Target, 4-oxalocrotonate tautomerase from Streptomyces: MPFIEVKIFEQRLTEQTERELVERLTQATVDVFGESIREQTWVVLTPVPAHRWGIGGSTHPRPAAQEQEPRS

Starting minibinder, 90 residues: MKTAKEIAIEYAEKIIKNILEILGKDDEPFFVNIKGYFFDSKYLKDLKNKREYLIKDENLVTVMELGKYEENGETIYYQNILMKNLPKKQ

The two are predicted to dock like this:
């Protein structure tokens, strides 16, 4: 049975994004493998605080919530 | 007619597209791990023990792994998708 785990920064998970992720990732699985897989598909969302992401040996220190996306 | 590689790429692209549409495009990575028995051995018979496929789009680097292992006399097929930061725009 398909088991999908998504690890993402915790601030990205809201009530709305949680619902949309589960629905759309399930649908993406169905689109590739067929309707019969829908009832067997599991989606688990694992929120991880930004400072617990170790990338290249460094923790991710900054949620840039206050910045007006200057790097975009 | 599709190969296991083609299916894995199509699936990874759909997963990534949906995540980016919901969350928006930014530099934050995400990791997707998929396990299951949704492939039978006939469907993936040409798949070796472990493969890594690099899916590149203009500003995106994705690493994908397709593989199999034996557990309790059963063959388990899996797919891992790591979307790294959108690389520096040139």
């Amino acid at each position: 049975m398909p088991f999908i785990e998504v690890k993402i920064f915790e601030q990205r998970l809201t009530e709305q994004t949680e619902r949309e992720l589960v629905e759309r990732l399930t649908q993406a699985t169905v689109d590739v493998f067929g309707e019969s897989i829908r009832e067997q598909t599991w989606v688990v969302l694992t929120p991880v605080p930004a400072h617990r992401w170790g990338i290249g040996g460094s923790t991710h220190p900054r949620p840039a919530a206050q910045e007006q996306e200057p790097r975009s | 007619m599709k190969t296991a590689k083609e299916i894995a790429i199509e699936y990874a692209e759909k997963i990534i597209k949906n995540i980016l549409e919901i969350l928006g495009k930014d530099d934050e990575p995400f990791f997707v791990n998929i396990k299951g028995y949704f492939f039978d051995s006939k469907y993936l018979k040409d798949l070796k023990n472990k493969r890594e496929y690099l899916i590149k789009d203009e500003n995106l680097v994705t690493v994908m792994e397709l593989g199999k292992y034996e557990e309790n006399g059963e063959t388990i097929y899996y797919q891992n998708i790591l979307m790294k930061n959108l690389p520096k725009k040139q």

The target site comprised a helical face, running from R12 to I37, and an adjacent strand, M1 to F9. The binder laid its first helix against that face and paired its first strand with the target's, while the connecting loop met target R12, F9, W53 and I55. All structures and binding outcomes described here were computed, and none came from an assay. Each variant was compared with the template, the best design up to that point.

## Variant 1: I7Q and K35I

Binder I7 touched target F33, and binder K35 made a backbone hydrogen bond to target F3. When introduced together, I7Q and K35I had no appreciable effect on predicted binding, so the template stayed. Q7 reached target V32 as well as F33, and I35 kept the backbone bond, which needs no particular side chain.

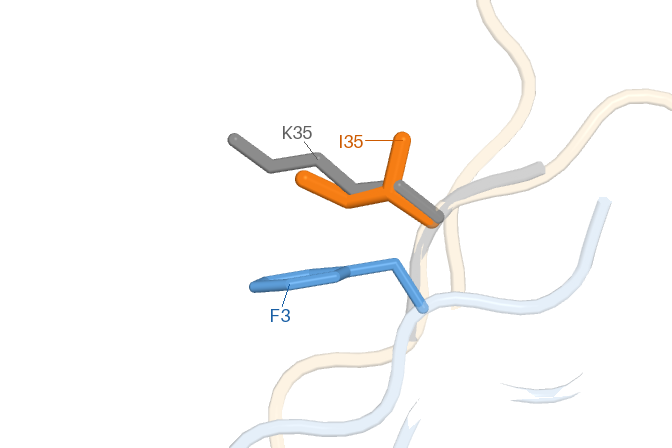
K35I beside target F3, with the old side chain gray, the new one orange and target residues blue. These views use one predicted model apiece and draw its polar contacts as dashes; a bond that most other predictions lack is treated as absent in the text.

## Variant 2: I22F and F30Q

Binder I22 lay against target T17, E20, L21 and R24, while strand residue F30 only grazed the target. With I22F and F30Q, predicted affinity decreased. Q30 gained a hydrogen bond to target R12, but F22 lost R24 and the binder loop left target F9. The ring may have been too bulky for this spot between helices.

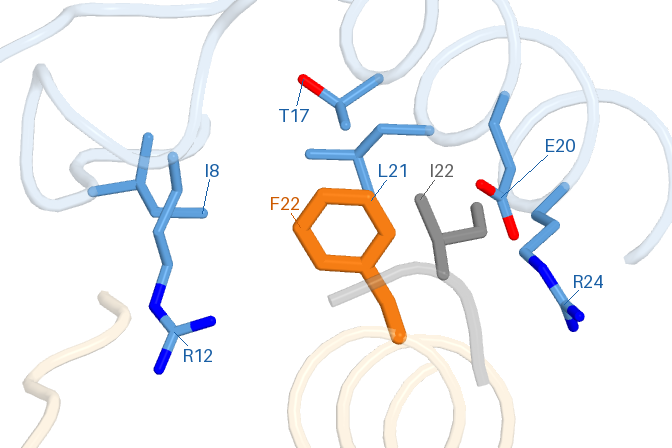
I22F with target T17, E20, L21 and R24.

## Variant 3: K35F and F38E

Binder K35 paired with target F3, and F38 rested on target P2, F33 and I37. The K35F/F38E binder was predicted to underperform the template. F35 traded its backbone bond for contact with target F33, and E38 found no stable partner. Either disrupted pairing or lost nonpolar contact could have been responsible.

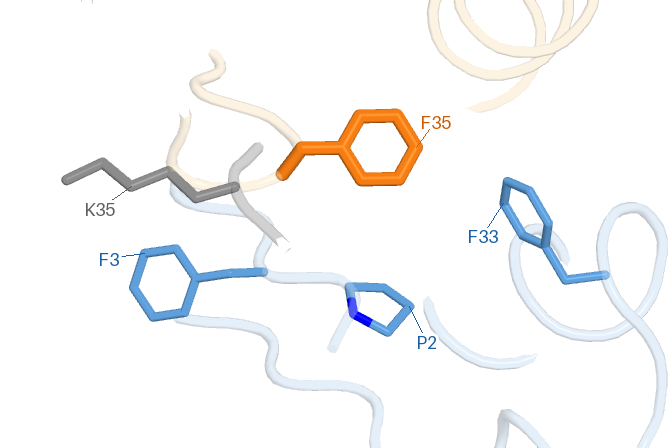
K35F with target P2, F3 and F33.

## Variant 4: L23W and V32R

Binder L23 touched target I8, R12 and T17 and hydrogen-bonded to R12 through its backbone; binder V32 touched target V6. These mutations impaired predicted binding. The binder shifted, W23 reached target L21 but lost the hydrogen bond, and R32 left V6. Arginine probably suited that nonpolar surface poorly.

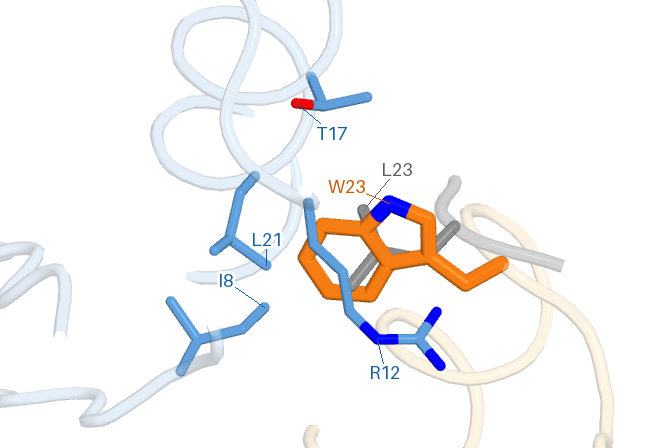
L23W with target I8, R12, T17 and L21.

## Variant 5: D26S and F38D

Binder D26 formed a salt bridge with target R12, and F38 covered target P2, F33 and I37. With D26S and F38D, predicted affinity roughly matched that of the template, which was retained. Both sets of contacts largely vanished, but D38 bonded to the backbone of target M1, and the backbone of binder G24 to target R12. These gains may have offset the losses.

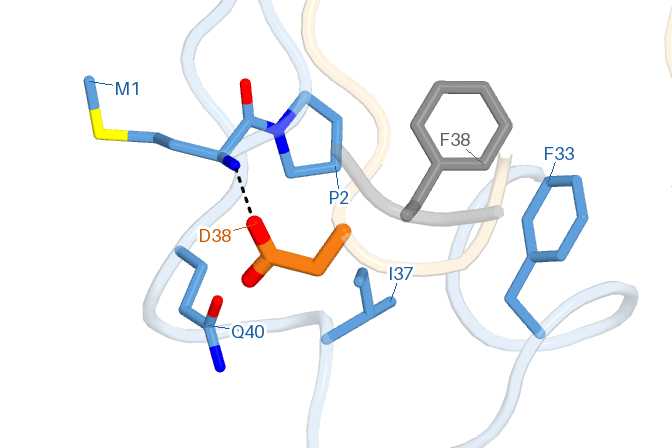
F38D with target M1, P2, F33, I37 and Q40.

## Variant 6: N18I and F31Y

Binder N18 hydrogen-bonded to target R24, and binder F31 paired with target K7. The N18I/F31Y binder was predicted to perform like the template and was not kept. Y31 preserved the pairing. I18 gave up the hydrogen bond but touched target R24 and L25, so nonpolar contact perhaps compensated.

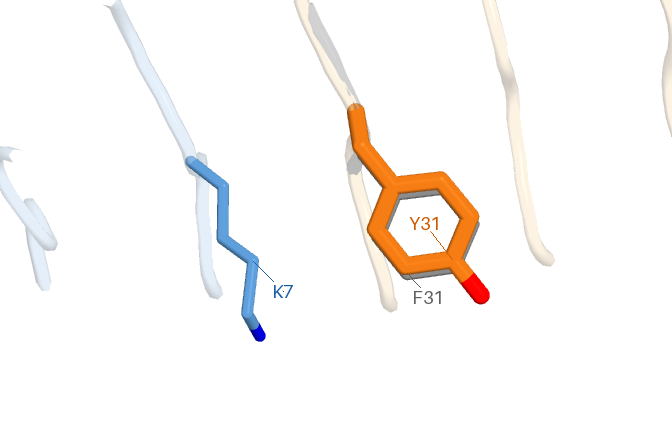
F31Y beside target K7.

## Variant 7: I22V and G36A

Binder I22 contacted target T17, E20, L21 and R24, while G36 skimmed target M1 and P2. Together, I22V and G36A improved predicted binding, and this variant became the template. V22 kept all but R24, and A36 lay loosely near target F3 and I4. The binder resettled, bringing its Y11 against target A28 and its F30 against target R12. A smaller side chain at 22 may have allowed this, although neither mutation was tried alone.

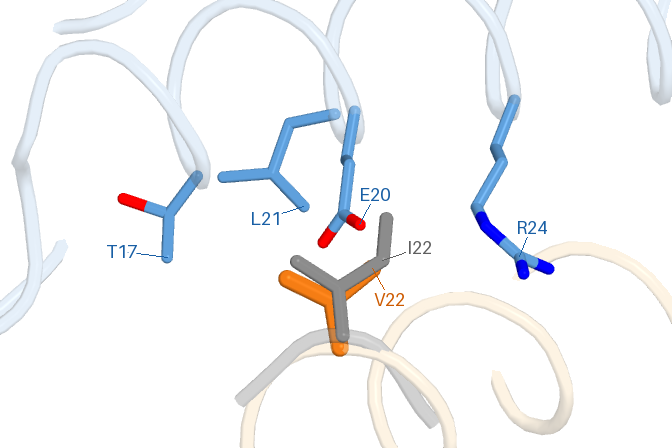
I22V with target T17, E20, L21 and R24.

## Variant 8: D26E and Y37D

Binder D26 bridged to target R12, while Y37 both paired with and leaned on target F3. With D26E and Y37D, predicted affinity fell. E26 lost the salt bridge despite keeping its charge, and D37 only brushed target M1. Since an earlier variant had tolerated losing that bridge, the loosened strand end was the likelier cause.

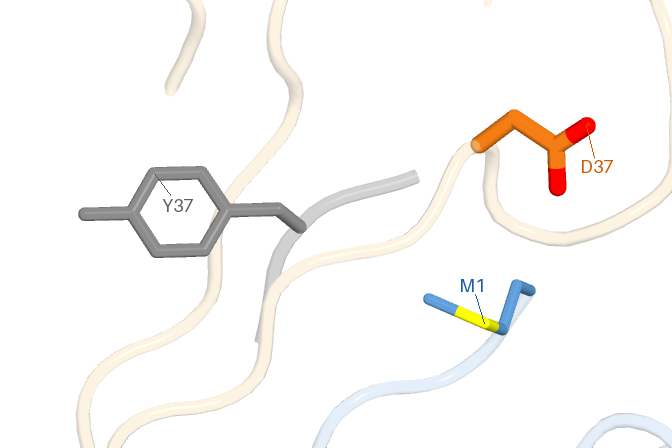
Y37D near target M1, with the old binder superimposed on the new pose.

## Variant 9: N18E and Y37V

Binder N18 hydrogen-bonded to target R24, and the Y37 ring lay on target F3. The N18E/Y37V binder fell short of the template in predicted binding. E18 gained a salt bridge to R24, while V37 kept only the backbone bond to F3. Losing the aromatic contact may have outweighed the new charge pair.

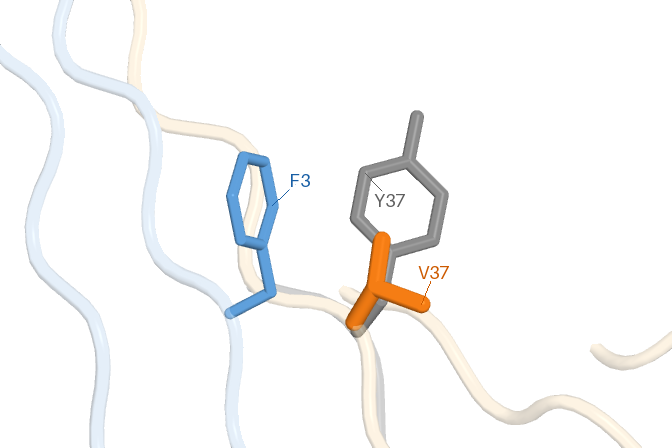
Y37V beside target F3.

## Variant 10: N18Y and I34H

Binder N18 engaged target R24, and I34 touched target V6. These mutations severely impaired predicted binding. Y18 spread across target R24, Q27 and A28 and hydrogen-bonded to D31, while H34 moved to target I4. Placing a polar ring against the nonpolar strand was plausibly costly, though the tyrosine could also have contributed.

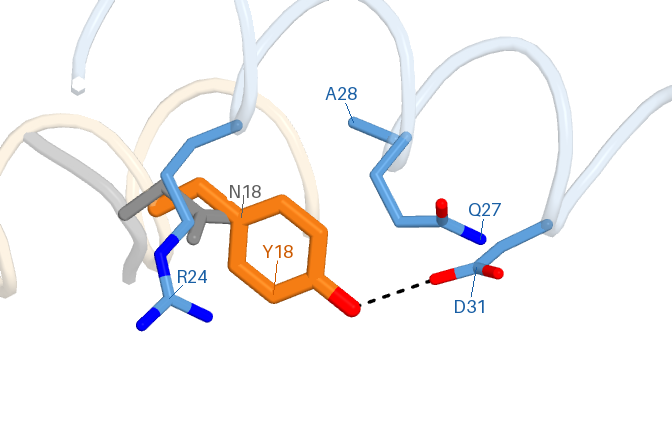
N18Y with target R24, Q27, A28 and D31.

## Variant 11: E28N and F38R

Binder E28 held target R12 through a salt bridge and a backbone hydrogen bond, and F38 touched target P2 and F33. With E28N and F38R, predicted affinity declined. The binder shifted, N28 exchanged R12 for target F9, and R38 scarcely reached target M1. Removing the acid opposite R12 offered one likely explanation.

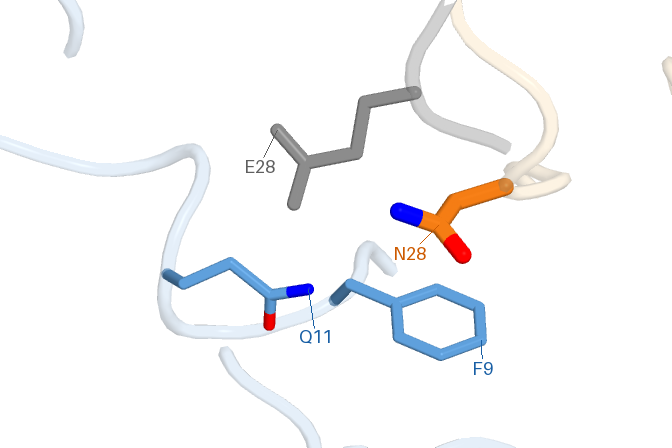
E28N near target F9 and Q11, with the old binder superimposed on the new pose.

## Variant 12: I19Q and N33S

Binder I19 lightly touched target L21 and L25, and N33 paired with the backbone of target K7. The I19Q/N33S binder was expected to bind less well than the template. S33 paired with target E5 instead, and Q19 sat loosely near target V6, L21 and L25, a nonpolar setting probably ill suited to an amide.

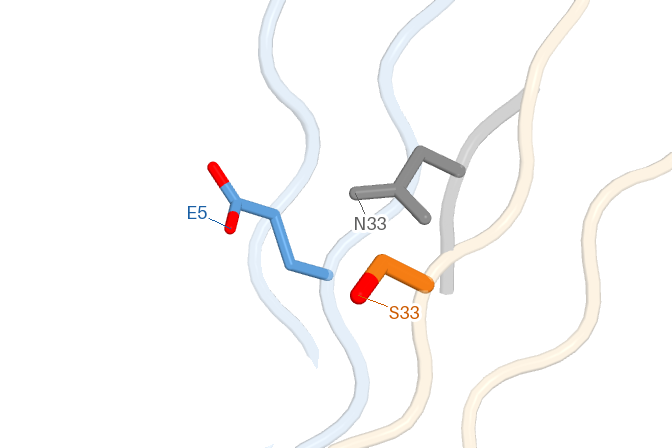
N33S beside target E5, with the old binder superimposed on the new pose.

## Variant 13: Y11W and K35E

Binder Y11 touched target A28, T29, V32 and F33 and hydrogen-bonded to T29; binder K35 paired with target E5. These mutations improved predicted binding and were carried forward. W11 kept the hydrogen bond and, leaving A28, extended to target P2 and I4. As the binder shifted, E35 paired with target F3, and binder I19 settled onto target V6, L21 and L25. The indole seemed to fill the space between the target's helix and strand, although its effect was not isolated.

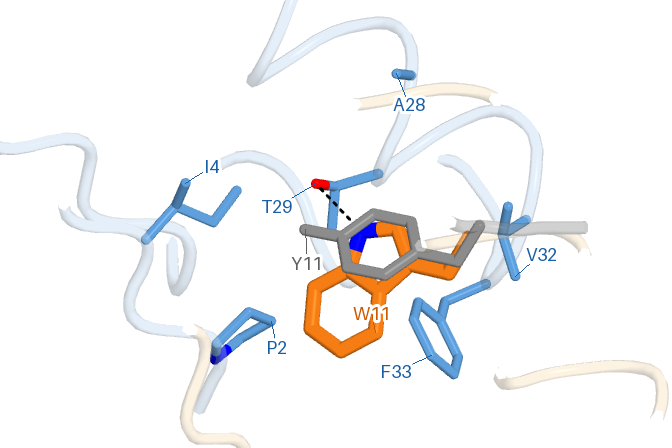
Y11W with target P2, I4, A28, T29, V32 and F33.

## Variant 14: E28D and D57K

Binder E28 touched target F9 and bridged to R12, whereas D57, on the binder's second strand, had no lasting target contact. With E28D and D57K, predicted affinity increased, giving a new template. D28 kept the bridge and the F9 contact, and K57 stayed clear of the target. Binder I15 gained target I4, and binder P87 gained I55. These small changes did not clearly explain the improvement.

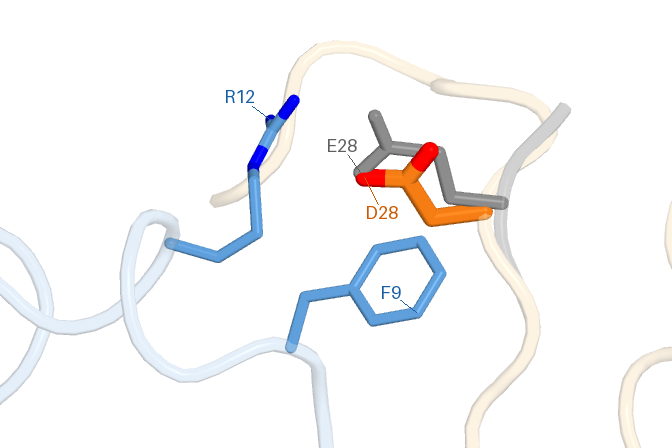
E28D with target F9 and R12.

## Variant 15: N18S and D27E

Binder N18 hydrogen-bonded to target R24, while loop residue D27 had no consistent partner. The N18S/D27E binder was predicted to underperform the template by a wide margin. S18 still touched R24 but lost the bond, E27 remained unengaged, and binder I19 left target L25. Serine perhaps offered neither the reach of asparagine nor the bulk of isoleucine, but the contacts hardly accounted for so large a drop.

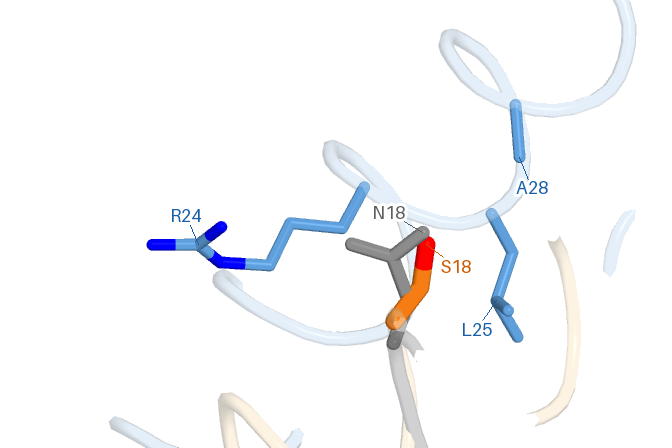
N18S with target R24, L25 and A28.

## Variant 16: V22S and P29M

Binder V22 contacted target T17, E20 and L21, and P29 nestled against target F9, W53 and I55. Together, V22S and P29M weakened predicted binding. S22 retained only L21. M29 added target H60, but binder D28 left F9. Lost nonpolar surface at 22 or a more flexible loop could each have contributed.

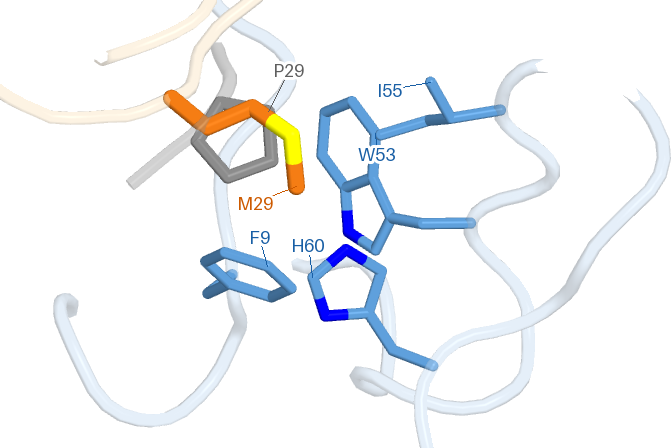
P29M with target F9, W53, I55 and H60.

## Variant 17: I19F and F30Y

Binder I19 fitted against target V6, L21 and L25, and F30 against target I8. With I19F and F30Y, predicted affinity dropped sharply. F19 touched target I8 and L21 but lost V6 and L25, and Y30 moved to target R12. The binder shifted and its loop left target F9, suggesting that the larger side chains overfilled the interface.

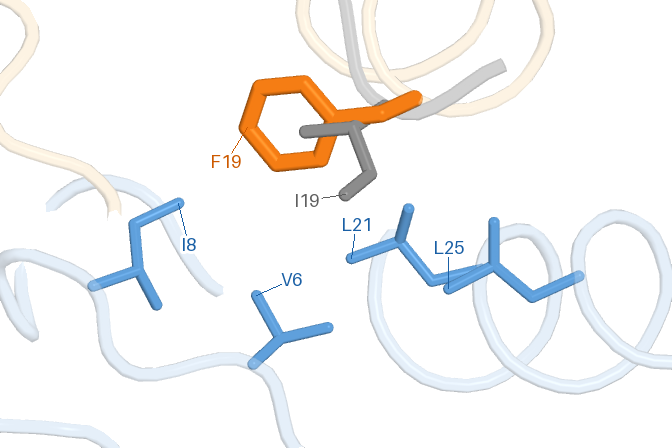
I19F with target V6, I8, L21 and L25.

## Variant 18: N33R and Y43L

Binder N33 paired with target E5, while Y43 touched target F33 and hydrogen-bonded to its backbone. The N33R/Y43L binder was predicted to be far weaker than the template. R33 kept the pairing, but L43 lost contact, and binder Y37 no longer paired with target M1. Losing the tyrosine may have released this end of the interface, though a cost from arginine could not be excluded.

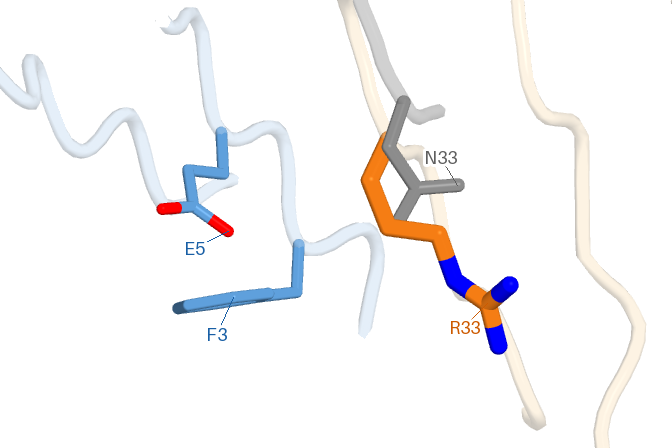
N33R with target F3 and E5.

## The resulting design

Variant 14 was the best overall, carrying Y11W, I22V, E28D, K35E, G36A and D57K. Its modelled interface was of high confidence, and its predicted binding was far better than that of the starting design.

Final sequence: MKTAKEIAIEWAEKIIKNILEVLGKDDDPFFVNIEAYFFDSKYLKDLKNKREYLIKKENLVTVMELGKYEENGETIYYQNILMKNLPKKQ

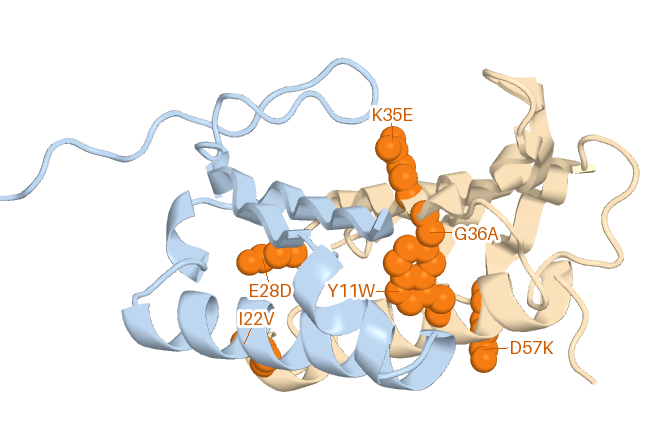
The final complex, with the target pale blue, the binder pale orange and side chains that differ from the start as orange spheres.

## What the predictions favored

The predictions favored a binder strand that paired with target M1, F3, E5 and K7 through positions 37, 35, 33 and 31, and presented nonpolar F30, V32 and I34 to target I8, V6 and I4. On the binder helix, they favored tryptophan at 11, spanning target P2, I4, T29, V32 and F33, with branched aliphatic residues at 15, 19 and 22 along the surface around target L21 and L25. Binder position 18 accepted asparagine or isoleucine opposite target R24. The preferred loop offered target R12 an acid at 28 and set proline 29 against target F9, W53 and I55. Binder tyrosines 37 and 43 appeared worth keeping, whereas D26 and F38 were replaceable in one combination.

Designs were predicted to fare worse with large rings at binder positions 19, 22 or 23, or polar side chains at 19, 22, 30, 32 or 34. Because mutations came in pairs, these preferences remained inferences for any single position.